# Minibinder variants against *Aquifex aeolicus* RNA 2',3'-cyclic phosphodiesterase

The binder covers a surface of RNA 2',3'-cyclic phosphodiesterase where a helix lies beside β-strands, forming a hydrophobic patch bordered by polar and charged side chains. All structures and binding outcomes described here are computed rather than measured.

Target sequence: MKVVRAFVGFFTSKSINEVAERIKKEVDLKIMGKWVEPQNVHMTLQFLGDITEAQAIEVIKNLQEISKKNIPFRIKYKGLGVFPDVKRPRVLWIGVSEGANKLTNLAKEVARLNAKKGIIPKNSKNFVPHVTICRIKSYDRKTLNELLRKYRTVEFGEDEVNKIALISSTLTSVGPIYTVVEEFYLGG

Starting minibinder, 89 residues: MPFDYRAFRRRLRAALTGDDDPRARRFARALRRAYRRGDDRRMAELIERRLLPSVPPERRRVLARDLRDLGNNPGFRLLIRVVLHLASQ

Binder helix 5 lays L78, L79, R81, V82, H85 and L86 across the patch, which includes target V4, A56, I57, I60 and V181. From binder helix 1, Y5, R6 and R9 reach the target segment from T179 to Y185, while Y35 in helix 2 hydrogen-bonds to target E53. Each design is compared with its parent, the best design up to that point.

## 1. Y5H and V82F

With Y5H and V82F, the binder is predicted to bind much less avidly. In helix 1, H5 keeps target T179 and adds V180. In helix 5, F82 retains target I60 and E182 but loses V181, and binder L78, H85 and L86 also lose contacts. The ring may be too bulky for the helix to seat properly, although neither mutation is tested alone. Both are discarded.

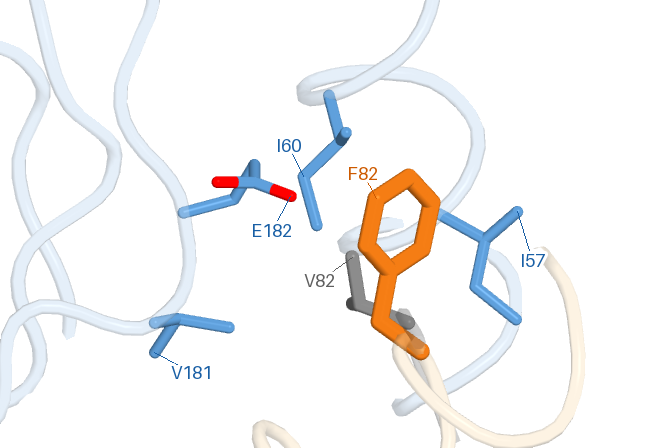
V82F near target I57, I60, V181 and E182, with the old side chain gray, the new one orange and target residues blue. Each close-up shows one of several predicted models, with close polar atoms joined by dashes; the description keeps to bonds found in a majority of the models.

## 2. R9P and R81F

R9P with R81F versus the parent: about equivalent in predicted binding. Proline in helix 1 removes R9's salt bridges to target E182 and E183 and its hydrogen bond to the V180 backbone. Binder Y5 and R6 lose contacts too. In helix 5, F81 keeps target I57 and adds E53, which may compensate. The parent is retained.

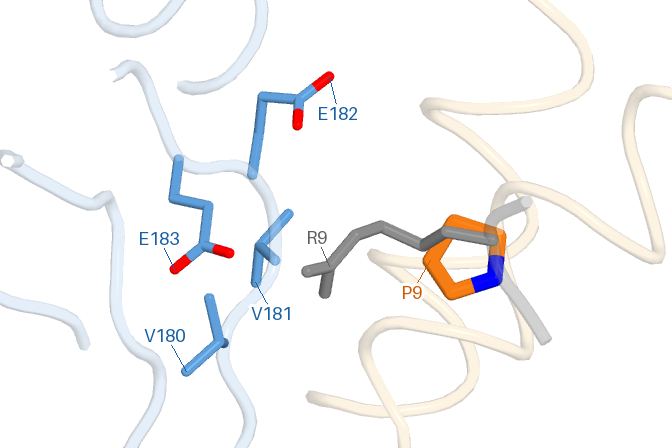
R9P beside target V180, V181, E182 and E183.

## 3. R6N

Computed affinity after R6N is essentially unchanged. This helix 1 arginine pairs with target E183 and hydrogen-bonds to Y185, but lies near the positive K163. Asparagine only grazes E183. Reduced repulsion and new salt bridges, such as binder R13 to target E182, may balance the loss. The mutation is not kept.

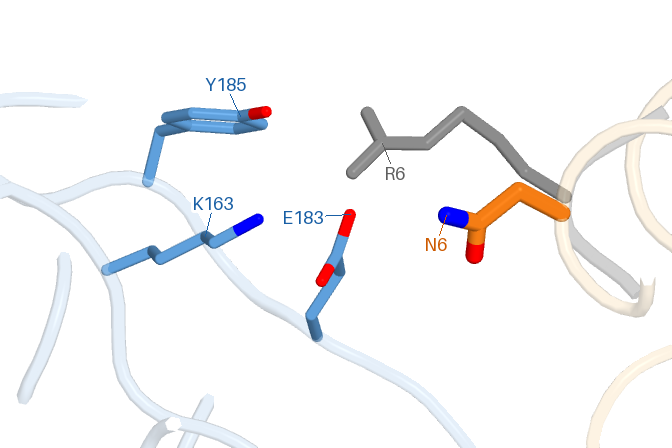
R6N with target K163, E183 and Y185.

## 4. L79Y

With L79Y, the binder is expected to hold the target far less tightly. The leucine in helix 5 rests against target V181, whereas the tyrosine variant cannot be placed reliably on the target. A larger ring with a polar tip probably fits this site poorly, and leucine stays.

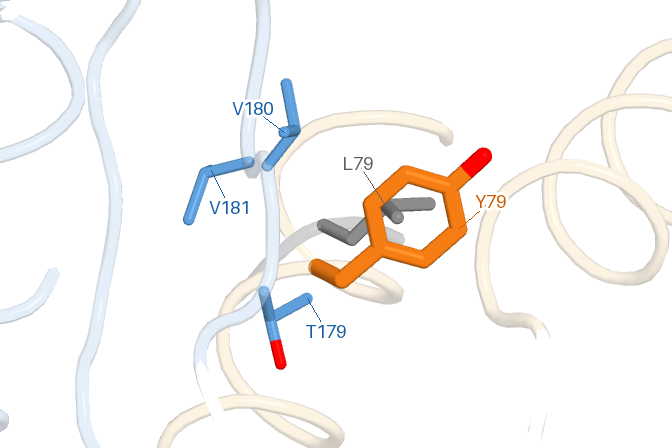
L79Y with target T179, V180 and V181.

## 5. R6S

Against the parent, R6S is slightly stronger in predicted binding. Serine makes no lasting target contact, giving up the bonds to target E183 and Y185 while removing a positive charge near K163. Asparagine removes that charge too without a gain, so the contacts do not explain serine's small advantage. R6S is carried forward.

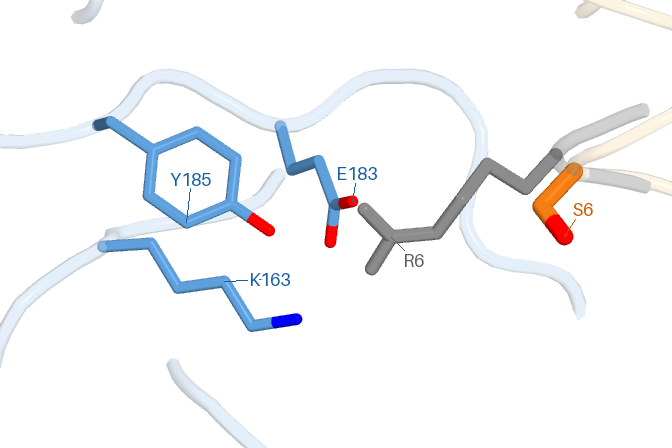
R6S with target K163, E183 and Y185.

## 6. Y5H and H85D

Modelled affinity after Y5H and H85D stays about the same. H5 keeps target T179 and adds contact with V180, including a backbone hydrogen bond. In helix 5, D85 scarcely reaches target I57, a nonpolar partner ill suited to a carboxylate, and binder R81 and V82 lose packing. Gains along the strand may offset these losses. Neither mutation is kept.

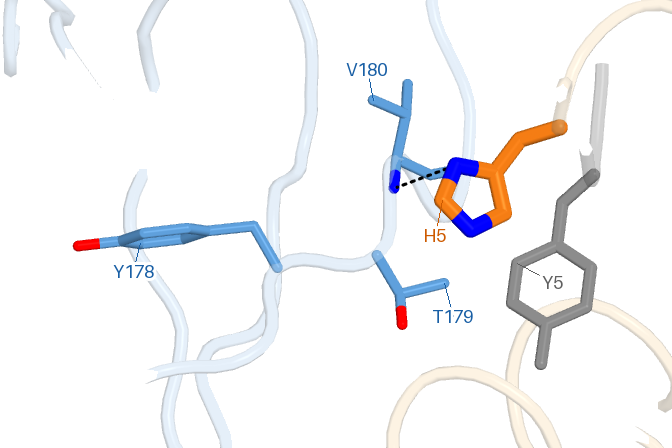
Y5H beside target Y178, T179 and V180.

## 7. R77E

With R77E, the binder is predicted to bind much as before. R77 in helix 5 forms a salt bridge with target E53 but sits near the like-charged K2. Glutamate pairs with K2 instead, while binder R81, V82 and L86 lose some packing. Exchanging one charge partner for another appears to bring no net benefit, and the parent stands.

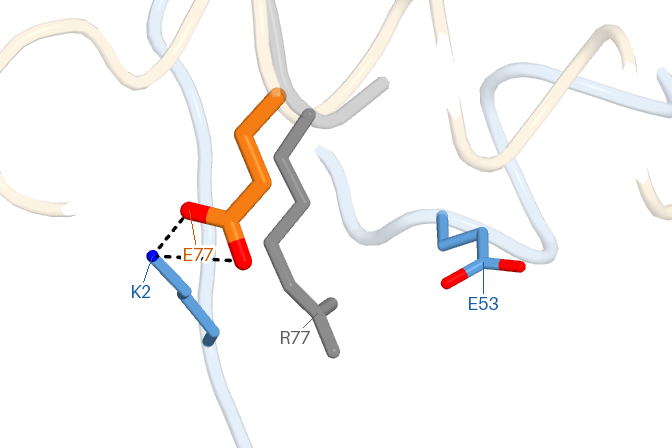
R77E with target K2 and E53.

## 8. R81L and V82F

R81L with V82F versus the parent: much weaker in predicted binding. L81 keeps target I57 and adds E53, but F82 again loses V181, and binder R9 loses its salt bridges to target E182 and E183. Both designs containing F82 fare badly, which suggests crowding there without isolating it. The pair is discarded.

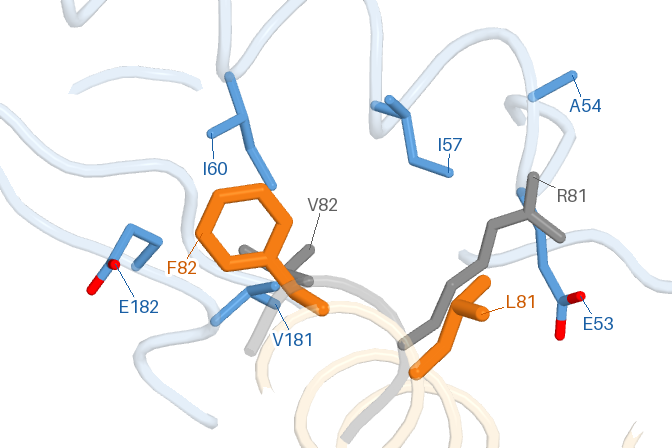
R81L and V82F among target E53, I57, I60, V181 and E182.

## 9. R81A and L86R

Predicted affinity after R81A and L86R is roughly unchanged. In helix 5, A81 contacts target E53 in place of I57. R86 turns a packing contact with target E182 into a salt bridge and also lies against F184, while binder L78 loses target V4. These changes may cancel, and neither mutation is adopted.

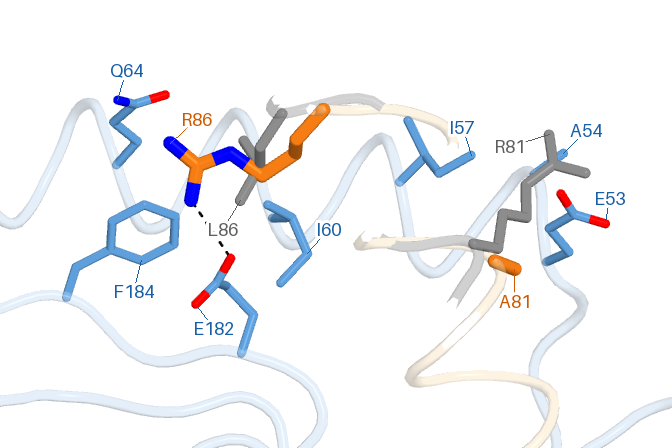
R81A and L86R among target E53, I57, I60, E182 and F184.

## 10. D40G and H85Y

With D40G and H85Y, the binder is expected to bind more avidly. Y85 in helix 5 keeps target I57 and extends to K61, plausibly because its longer ring system can cover both the isoleucine and the lysine's hydrocarbon stem. Binder Y5 gains contact with target V180 and a hydrogen bond to the Y178 backbone. Position 40 in helix 3 has no stable target contact before or after, though an indirect contribution is possible. Both mutations are carried forward.

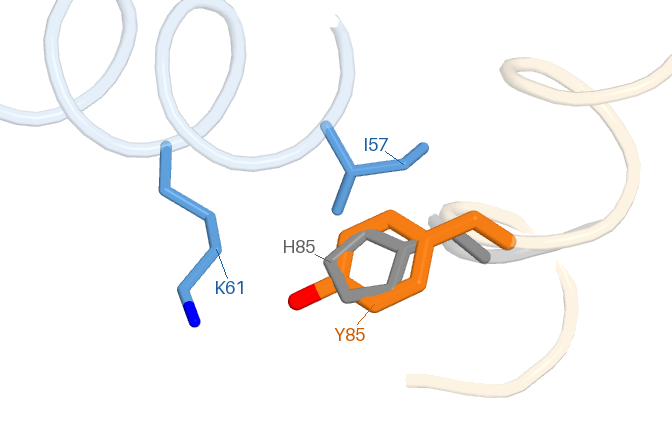
H85Y beside target I57 and K61.

## 11. Y5F and R13H

Against the parent, Y5F with R13H is computed to bind about equally well. F5 still lies against target T179 and V180 but loses the hydrogen bond to Y178, suggesting that the ring matters more than the hydroxyl. Position 13, also in helix 1, has no persistent target partner in either design. The parent is retained.

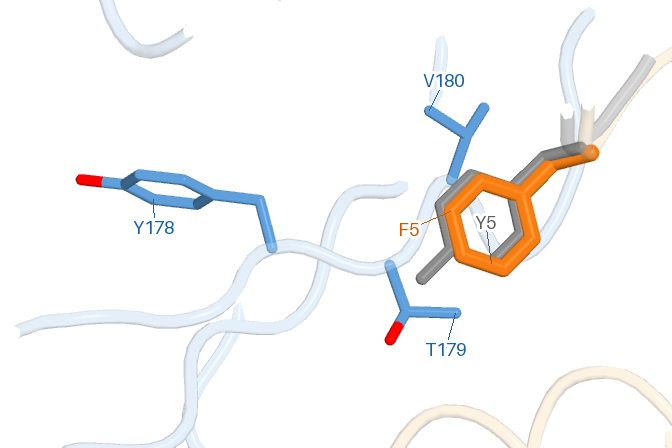
Y5F beside target Y178, T179 and V180.

## 12. P74L and F76N

Predicted affinity after P74L and F76N is sharply reduced. Early in helix 5, P74 only brushes target V4 and T170, and F76 only brushes T179, yet the variant has no dependable binding pose. Such light contacts do not explain the loss. Either residue may instead help shape or support the helix. Both mutations are dropped.

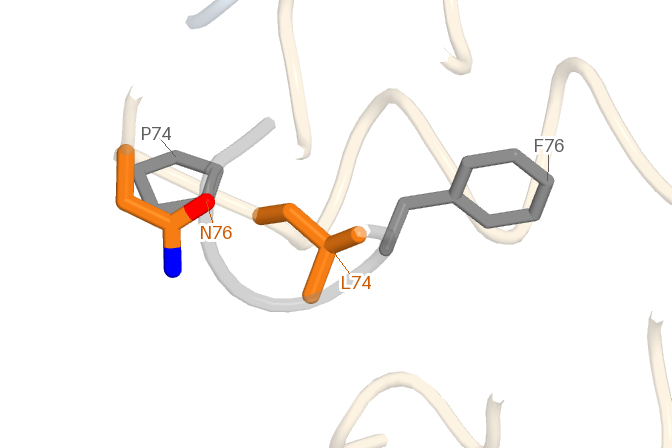
P74L and F76N, with the parent binder superimposed on the variant.

## 13. P74N and L79D

With P74N and L79D, the binder is predicted to bind far less avidly. In the parent, L79 sits against target T179 and V181, while the variant's placement is uncertain. Burying a carboxylate there would probably be costly, but losing binder P74 may also contribute. Neither mutation is kept.

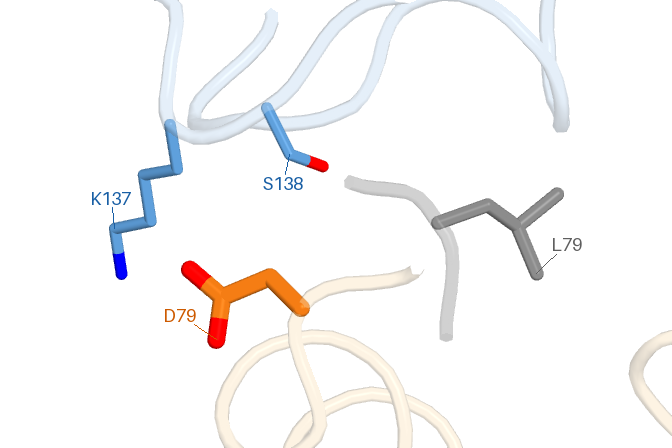
L79D with target K137 and S138, with the parent binder superimposed on the variant.

## 14. Y5L and G75L

Y5L with G75L versus the parent: weaker in predicted binding. L5 keeps target T179 but loses V180 and the hydrogen bond to Y178. G75 in helix 5 skims target V4, S168, T170, T179 and V181, whereas leucine presses against S168 and T179. Binder R9 also loses its salt bridge to target E183. The missing ring, the added bulk or both may be responsible, and the parent stays.

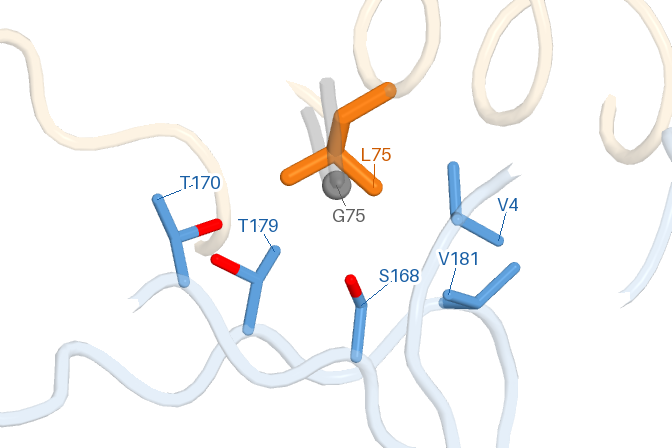
G75L among target V4, S168, T170, T179 and V181.

## 15. G75T

Computed affinity after G75T is about the same. The compact threonine fits against target S168 and T179 and hydrogen-bonds to S168, suiting these hydroxyl-bearing neighbours. Binder Y5, however, loses its hold on target Y178 and V180, which may cancel the gain. Glycine is retained.

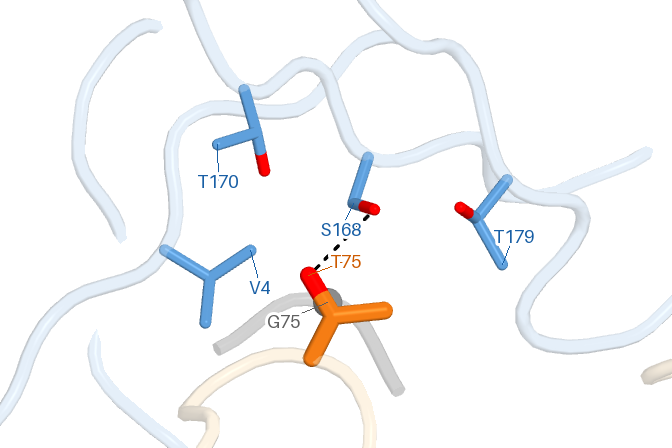
G75T among target V4, S168, T170 and T179.

## 16. L79W

With L79W, the binder is expected to bind much less tightly. Tryptophan keeps target V181 but loses T179, and binder Y5 loses target Y178 and V180. Together with L79Y, this suggests that the space accommodates leucine but not a large aromatic ring. The mutation is discarded.

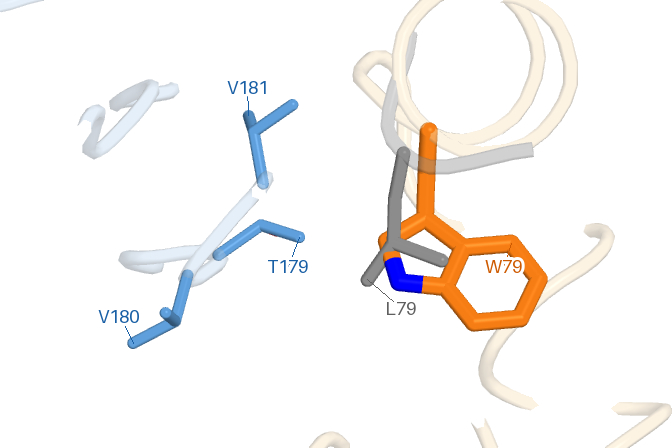
L79W beside target T179, V180 and V181.

## 17. E58R and R77Q

Against the parent, E58R with R77Q is stronger in predicted binding. Q77 gives up the salt bridge to target E53 and only lightly meets K2, without arginine's like charge. Position 58 in helix 4 makes no sustained target contact in either form, but its charge reversal could act at a distance or within the binder. Relief of repulsion is plausible, although R77E brings no gain and neither mutation is isolated here. Both are kept.

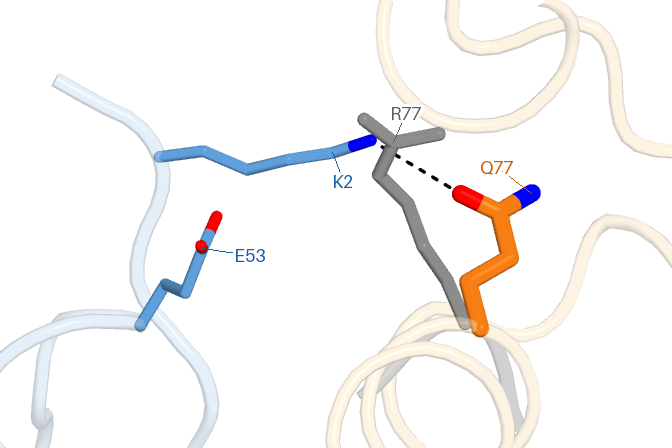
R77Q with target K2 and E53.

## The best design and what the target wants

Design 17 is the best overall. It carries R6S, D40G, E58R, R77Q and H85Y, and its predicted binding is far better than that of the starting design, with a confidently modelled interface.

Final sequence: MPFDYSAFRRRLRAALTGDDDPRARRFARALRRAYRRGDGRRMAELIERRLLPSVPPRRRRVLARDLRDLGNNPGFQLLIRVVLYLASQ

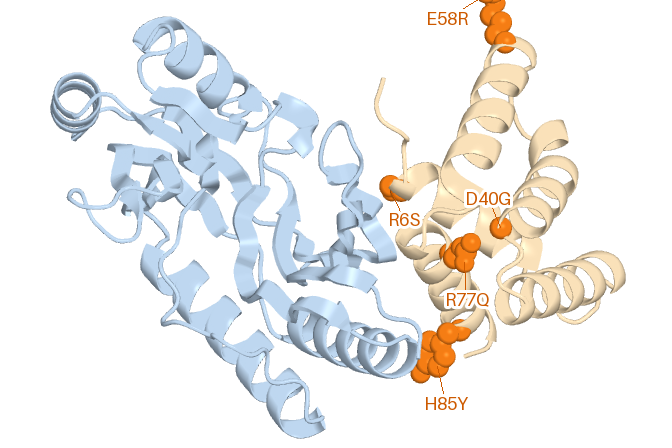
The final complex, with the target pale blue, the binder pale orange and side chains that differ from the start as orange spheres.

The predictions favor a closely fitted aliphatic core on binder helix 5: L78 against target V4, A56 and V181, L79 against T179 and V181, and V82 against I60, V181 and E182. Beside this core, they favor binder Y85 spanning target I57 and K61, at least together with D40G. Binder positions 81 and 86 appear more permissive.

Along the target strand, the preferred binder has an aromatic ring at position 5 over target T179 and V180. Its R9 and R13 meet target E182, and R9 also reaches E183, although one paired design loses R9 at no net cost. Binder Y35 and N73 add hydrogen bonds to target E53 and T170, respectively. Near target K163 and K2, the predictions favor uncharged residues: serine at binder position 6, by a small margin, and glutamine at 77 when accompanied by E58R. Binder position 75 accepts glycine or threonine.

The predictions most directly disfavor large aromatics at binder position 79. Paired mutations also argue against aspartate at 79, phenylalanine at 82, leucine at both 5 and 75, and replacing P74 and F76 together.